# A minibinder against a DUF4367 domain

The starting design is a 66-residue helical minibinder, modelled with its first and third helices against a DUF4367 domain-containing protein from a Peptococcaceae bacterium. Every structure and binding effect described here comes from computation, and none has been measured.

Target sequence: MAGRVCQTAFFVVVALIIQYYYLQGSVKAMAGLFKPYQYNCGAYEISTEFPSSADLHLTPDIGENMLLNIYFTDNKLKYRGYIQLWLLDDVERFLKDSKAKSTYDFISFSRMKVELHNYTGYQEEWTADFGGTFISAKEYWLEIKKSGEAVRISFFSDTAEFSEQQNKIMNHVINSLHLTTNE

Starting binder: MDKEEIEEVRKMARGFLPFYPDLTEEELEEFAKYLLERNPHFSKLSEEDKLSRVFISLDIFVRKRR

Predicted structure:
Amino acid sequence: MAGRVCQTAFFVVVALIIQYYYLQGSVKAMAGLFKPYQYNCGAYEISTEFPSSADLHLTPDIGENMLLNIYFTDNKLKYRGYIQLWLLDDVERFLKDSKAKSTYDFISFSRMKVELHNYTGYQEEWTADFGGTFISAKEYWLEIKKSGEAVRISFFSDTAEFSEQQNKIMNHVINSLHLTTNE
Amino acid sequence: MDKEEIEEVRKMARGFLPFYPDLTEEELEEFAKYLLERNPHFSKLSEEDKLSRVFISLDIFVRKRR
């Protein structure tokens, strides 16, 4: 089993939470740990915060039902993923249909309903074997029922499970998410 | 596998070029063949699953072959 978790970068993040008392200047280090990002996508503005080590790129739409696609990677903290805007009017049915057609070699899979900042949606978490490489995923699908769209945020790591530090980073990204509808 | 499936995978993989700036068109074609050989039912996958499969697999392909 291959582990891809970079302990050096996770040490920095964990140390900021636990060692704030013990490190003289931790306020500036924490302020530089997460950076804000903001993207306009027609009818929407999406903003969130990512670790300063993350590299984010808005990319061309590569699907018929995808209106926005932002890829991110973090070579120091060893996660990657995307933020997407999908044209969908029934996220639960879409996710169930997609799972039924999936040929992933799942080791584990769960889906649960979530509520974030007055938005409802689903969180999927899974681990799968991709030809000898384990991939762990945590994906959020947040419904925009007014317009028949959904925001997807997916995180991946090349490990059998996310580290606790990776989970805290993912939670920060999700908790800092702000979606504004432009009329 | 046929030409249309290869081109579909190549098109999807080009969306990830910002993260793999040295990736050539030859390597994209090699990746498409690699993916389709290991996923004979790729064309039957949902659009979401195709995207995830390409995104995840491309990174593995690049790391293992370079």

The binder's third helix supplies most of the contacts. Its Phe55 and Ile56 lie against a largely aromatic patch that includes the target's Tyr82 and Phe156, while its Glu48 and Asp59 form salt bridges with the target's Arg152 and Arg80. From the first helix, Phe16, Pro18 and Phe19 rest on the target's strands around His57 and Tyr71. All mutations are made in the binder, each variant starting from the best design so far.

## The first helix and the edges of the site

Is Gly15Glu + Lys64Asn affinity-enhancing, affinity-reducing or affinity-neutral? Affinity-neutral, by prediction. Gly15 only grazes the target, whereas glutamate rests against the target's Thr59 but brings its negative charge near Asp61. Position 64 brushes the target's Thr133 before and after. Gains and costs may cancel, though the mutations are not tested separately, and neither is kept.

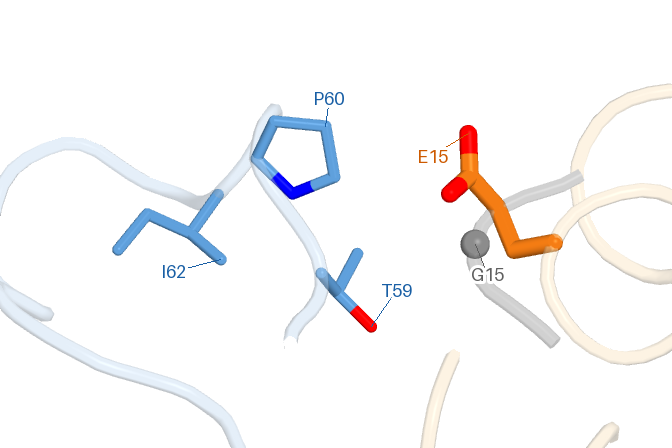
Gly15Glu beside the target's Thr59, Pro60 and Ile62, with the old side chain in gray, the new one in orange and target residues in blue. Only one of the repeated predictions is pictured each time, with dashes for its possible hydrogen bonds; a bond that most other predictions lack is treated as absent in the text.

True or false: with Phe19Met, does the binder fall behind the best design so far? False; it is predicted to bind about as well. Methionine keeps the ring's contacts with the target's His57, Tyr71 and Thr73, losing Phe72. A flexible hydrophobic chain seems an adequate substitute, but with no gain, Phe19 stays.

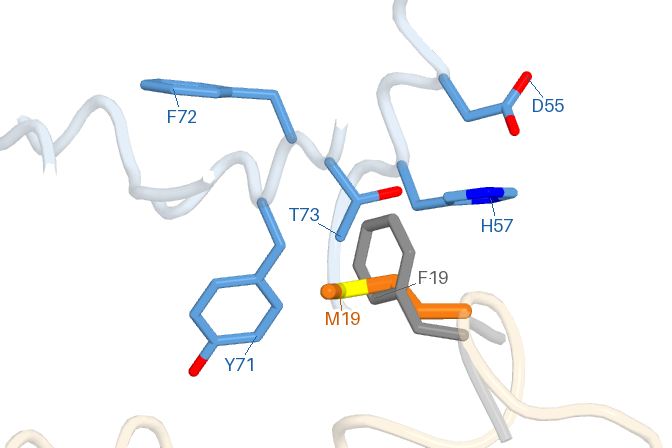
Phe19Met with the target's Asp55, His57, Tyr71, Phe72 and Thr73.

## Along the third helix

How does Glu47Asn + Ile56Arg alter the interaction? The predicted interaction is greatly diminished, and the variant cannot be placed reliably on the target. Glu47 had leaned on the target's Trp86 and hydrogen-bonded to the backbone of Glu64 and Asn65. Ile56 had nestled among the target's Trp126, Phe130, Ile135 and Phe156. A long, charged arginine in that greasy pocket is the likelier culprit, although the pair cannot prove it. Both are dropped.

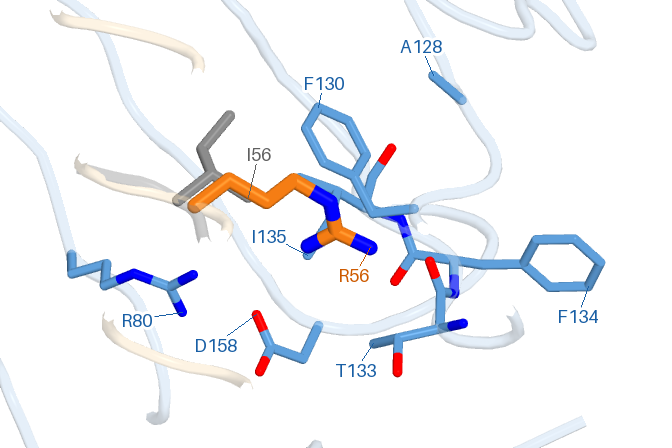
Ile56Arg, laid onto the earlier design's pose, with the target's Arg80, Phe130, Ile135 and Asp158.

Does Glu47Val damage binding? It doesn't; modelled binding is stable. Valine gives up the glutamate's hydrogen bonds and its contact with the target's Trp86, and finds no lasting replacement. Those contacts therefore look dispensable, which strengthens the suspicion against Ile56Arg. Glu47 remains.

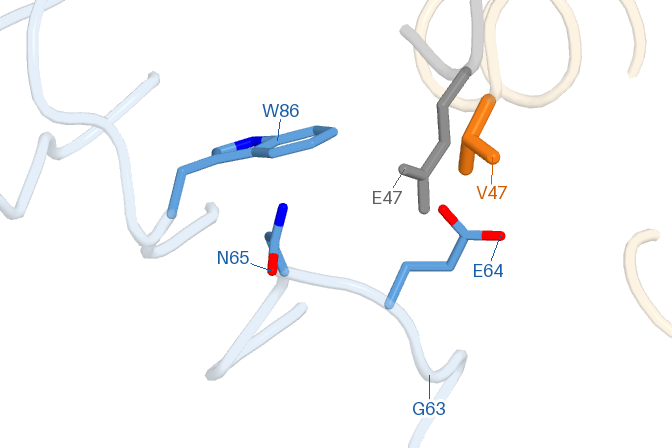
Glu47Val near the target's Gly63, Glu64, Asn65 and Trp86.

Does Leu51Lys raise affinity, lower it or leave it alone? It lowers predicted affinity, leaving no trustworthy pose. Leu51 lies against the target's Met66, and a lysine there would plausibly pay for bringing a charge into a hydrophobic contact. The mutation is discarded.

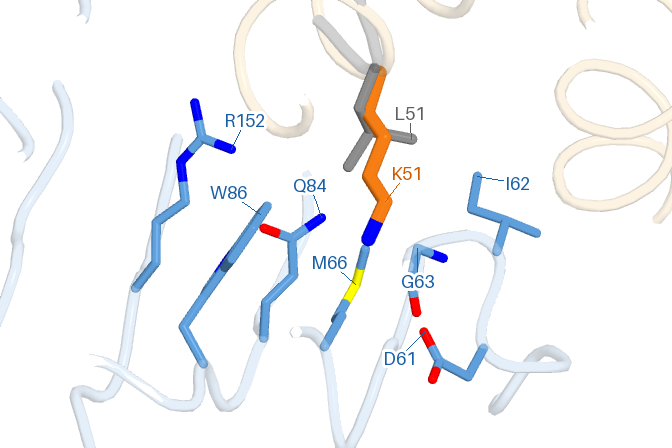
Leu51Lys, laid onto the earlier design's pose, with the target's Ile62, Met66, Trp86 and Arg152.

Is it true that Leu51Ala weakens binding? False; the variant is expected to bind just as well. Alanine makes no persistent contact with the target, and the binder's Glu47 also loses its hold on Asn65 and Trp86. Since removing the leucine costs so little, lysine's trouble probably lies in what it adds. Leu51 is retained.

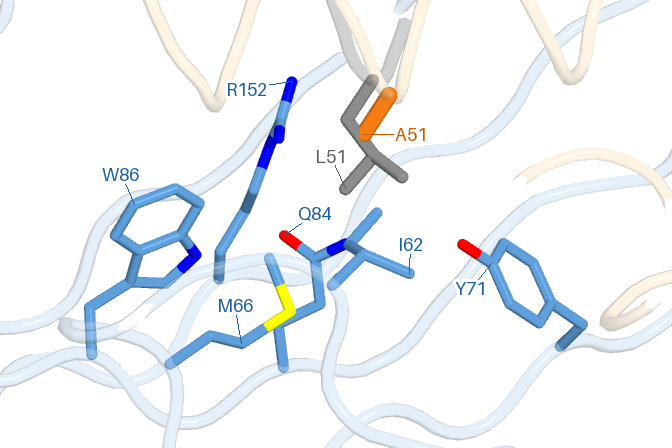
Leu51Ala with the target's Ile62, Met66, Gln84 and Trp86.

What does Ile60Val do to the interaction? It diminishes it in the model, and the pose becomes uncertain. Ile60 sits against the target's Thr133, and valine is shorter by a single carbon. That reach may matter, but so modest a contact does not fully explain the loss. Ile60 stays.

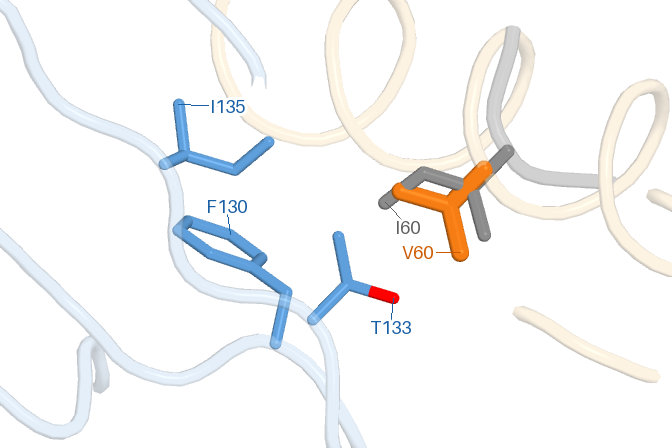
Ile60Val beside the target's Phe130, Thr133 and Ile135.

Does Ile56Val harm binding? It does; predicted binding suffers, and no dependable pose emerges. Valine is as uncharged and branched as isoleucine, but presumably underfills the pocket lined by the target's Trp126, Phe130, Ile135 and Phe156. Together with the arginine variant, this suggests a need for both hydrophobicity and a close fit, and Ile56 is kept.

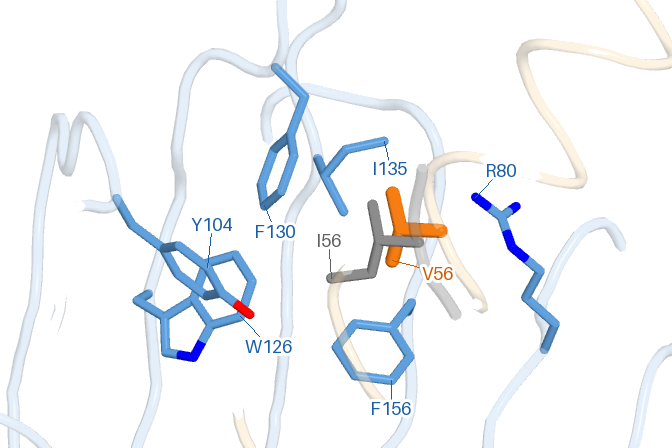
Ile56Val among the target's Arg80, Trp126, Phe130, Ile135 and Phe156.

Where does Ser52Ala fall: enhancing, reducing or neutral? Its computed effect on affinity is neutral. Serine hydrogen-bonds to the target's Tyr82 and Arg152, while alanine merely skims Tyr82 and Tyr104. Polar groups must shed water to pair up, which may be why these bonds add little net benefit. The serine remains.

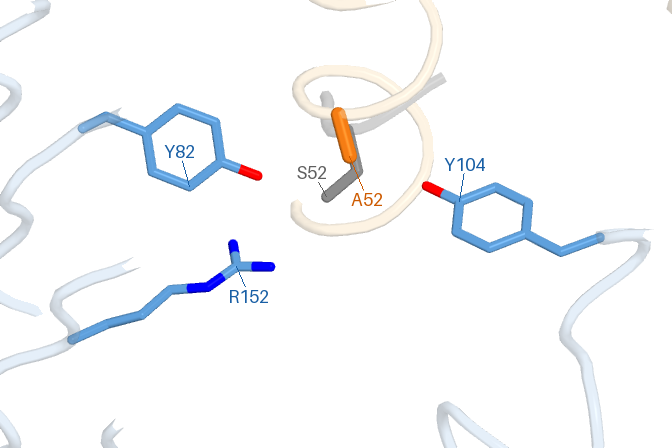
Ser52Ala with the target's Tyr82, Tyr104 and Arg152.

Would it be true to say that Phe55Ile binds less well? True, according to the prediction, which no longer settles on a convincing pose. The phenylalanine spreads across the target's Tyr71, Arg80, Gly81, Tyr82 and Phe156. Glycine leaves room for a flat ring to lie close to the strand, and a branched isoleucine probably cannot cover the same surface. Phe55 stays.

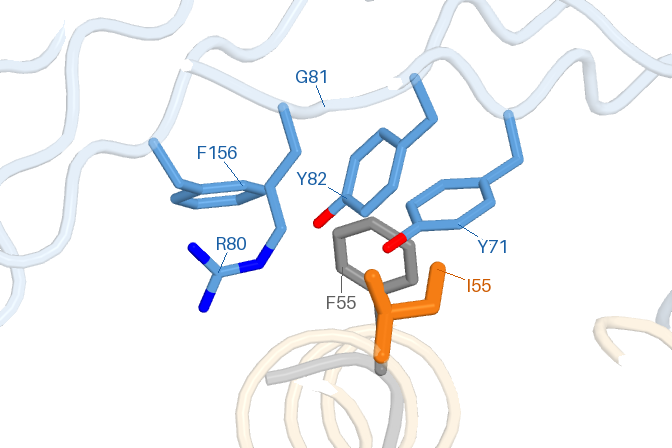
Phe55Ile against the target's Tyr71, Arg80, Gly81, Tyr82 and Phe156.

## The loop and the periphery

How does Leu45Gln change the interaction? The predicted interaction is enhanced. This loop leucine lightly touches the target's Lys101 and Thr103, and glutamine only grazes Thr103. Elsewhere, the binder's Glu47 loses its bond to Asn65 and Leu51 slips off Met66. A polar residue may suit this polar rim, but the contacts do not explain the gain. Gln45 is carried forward.

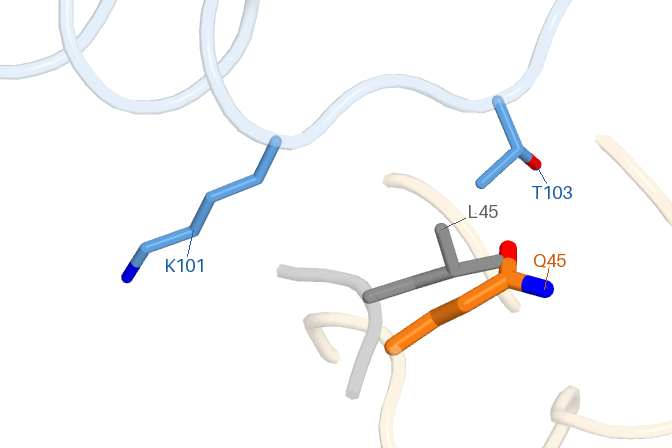
Leu45Gln beside the target's Lys101 and Thr103.

Is Arg10Met damaging to binding? It isn't; computed binding holds steady. Neither side chain at this first-helix position stays in touch with the target. The binder's Gln45 picks up a hydrogen bond to the target's Thr103, without evident benefit, and the mutation is left behind.

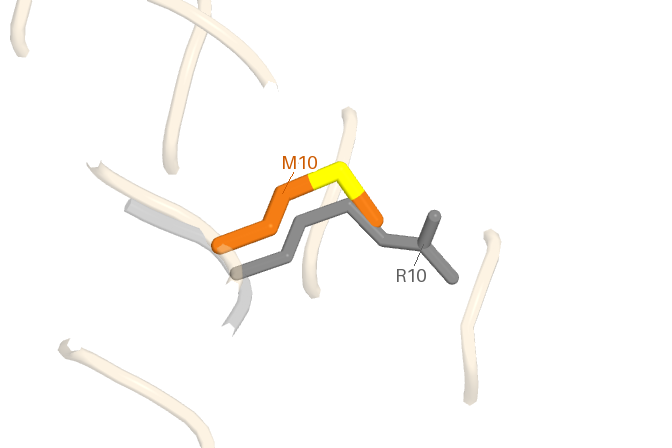
Arg10Met, with no target residue close enough to be drawn.

## Around the target's Trp86

Does Glu48Asp enhance affinity, reduce it or make no difference? It enhances predicted affinity by a large margin. Aspartate keeps the glutamate's contacts with the target's Trp86 and Phe94 and its hydrogen bond to Ser98. It also meets Trp141, and the salt bridge with Arg152 gives way to a backbone hydrogen bond.

Nearby, the binder's Gln45 bonds to Thr103, Asp49 settles on Tyr104 and Leu51 regains Met66. The shorter side chain may let this end of the helix seat more snugly. Asp48 joins the best design so far.

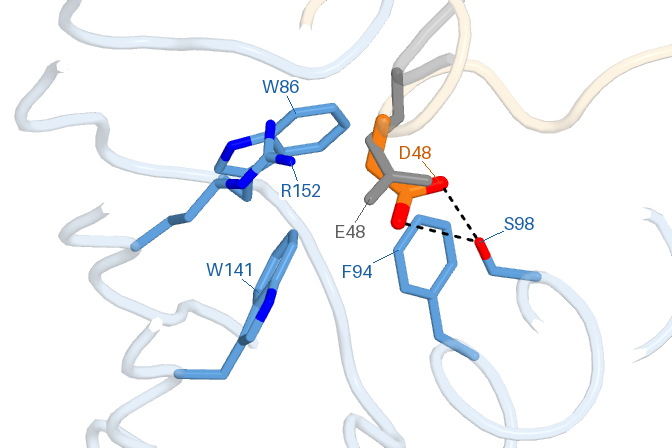
Glu48Asp with the target's Trp86, Phe94, Ser98, Trp141 and Arg152.

True or false: does Glu47Phe leave the binder weaker? True; it is predicted to bind less well. Glutamate rests on the target's Trp86, whereas the ring goes to Ile62 and Gly63. The binder's Asp48 gains a salt bridge with Arg152 but loses Phe94 and Ser98, and its Ser46 also leaves Ser98. Valine was tolerated here in an earlier design, so the ring's bulk may be unseating its neighbours. Glu47 stays.

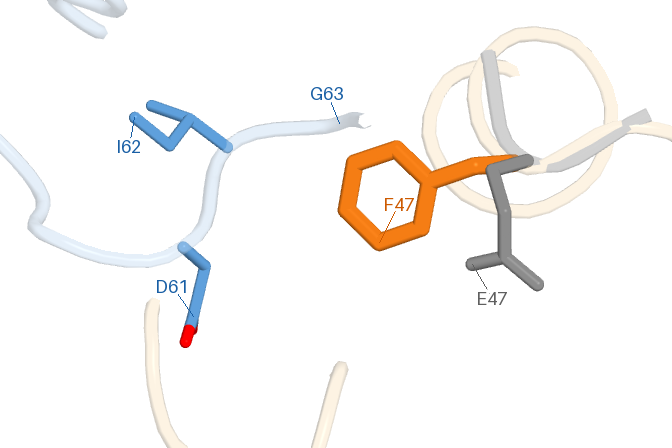
Glu47Phe near the target's Asp61, Ile62 and Gly63, with the old binder laid onto the new pose.

## The first helix against the strands

What effect does Gly15Leu + Pro18Asp have on the interaction? The modelled interaction is enhanced. Where glycine hardly reached the target, Leu15 lies on Thr59 and Ile62 and makes a backbone hydrogen bond to Thr59. Asp18 keeps proline's contact with the target's His57 and adds a backbone hydrogen bond to Tyr71, while the binder's Phe16 gains Tyr82.

Leucine offers hydrophobic surface without the charge glutamate placed near the target's Asp61, and replacing proline frees a backbone NH. Either could help, so the credit belongs to the pair, and both are kept.

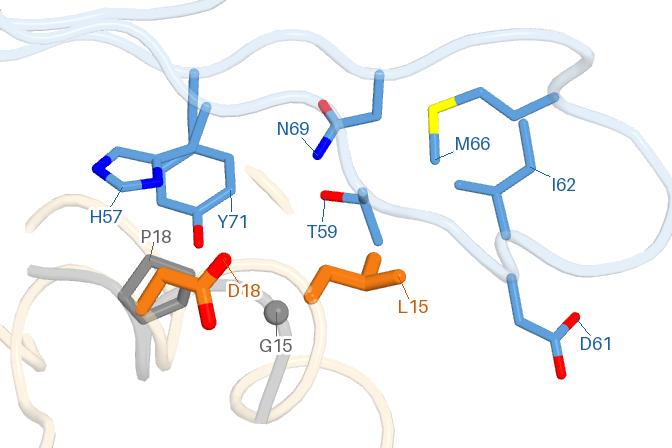
Gly15Leu + Pro18Asp with the target's His57, Thr59, Ile62 and Tyr71.

## What this target wants

The best design overall carries Gly15Leu + Pro18Asp + Leu45Gln + Glu48Asp. It is predicted to bind far better than the start, with a confidently modelled interface.

Final binder: MDKEEIEEVRKMARLFLDFYPDLTEEELEEFAKYLLERNPHFSKQSEDDKLSRVFISLDIFVRKRR

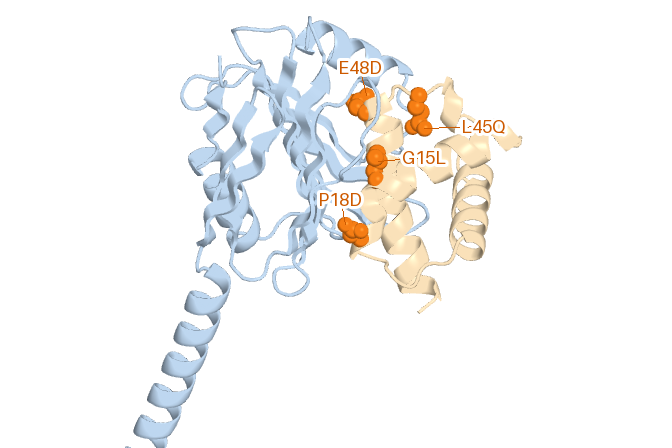
The whole final complex, with the target in pale blue, the binder in pale orange and side chains that differ from the start as orange spheres.

The predictions favor a well-fitted hydrophobic core on the binder's third helix: a flat aromatic ring at 55 and full-length isoleucines at 56 and 60. They prefer the short aspartate to glutamate at 48, polar glutamine to leucine at 45, and Leu15 together with Asp18 on the first helix. The binder's Asp59 still pairs with the target's Arg80, though no variant tests its worth.

Binder positions 10, 19 and 52 appear more forgiving, and 47 and 51 accept small nonpolar side chains. The predictions argue against trimming the core, adding a bulky ring at 47, or placing a long, positively charged side chain at 51 or, probably, at 56.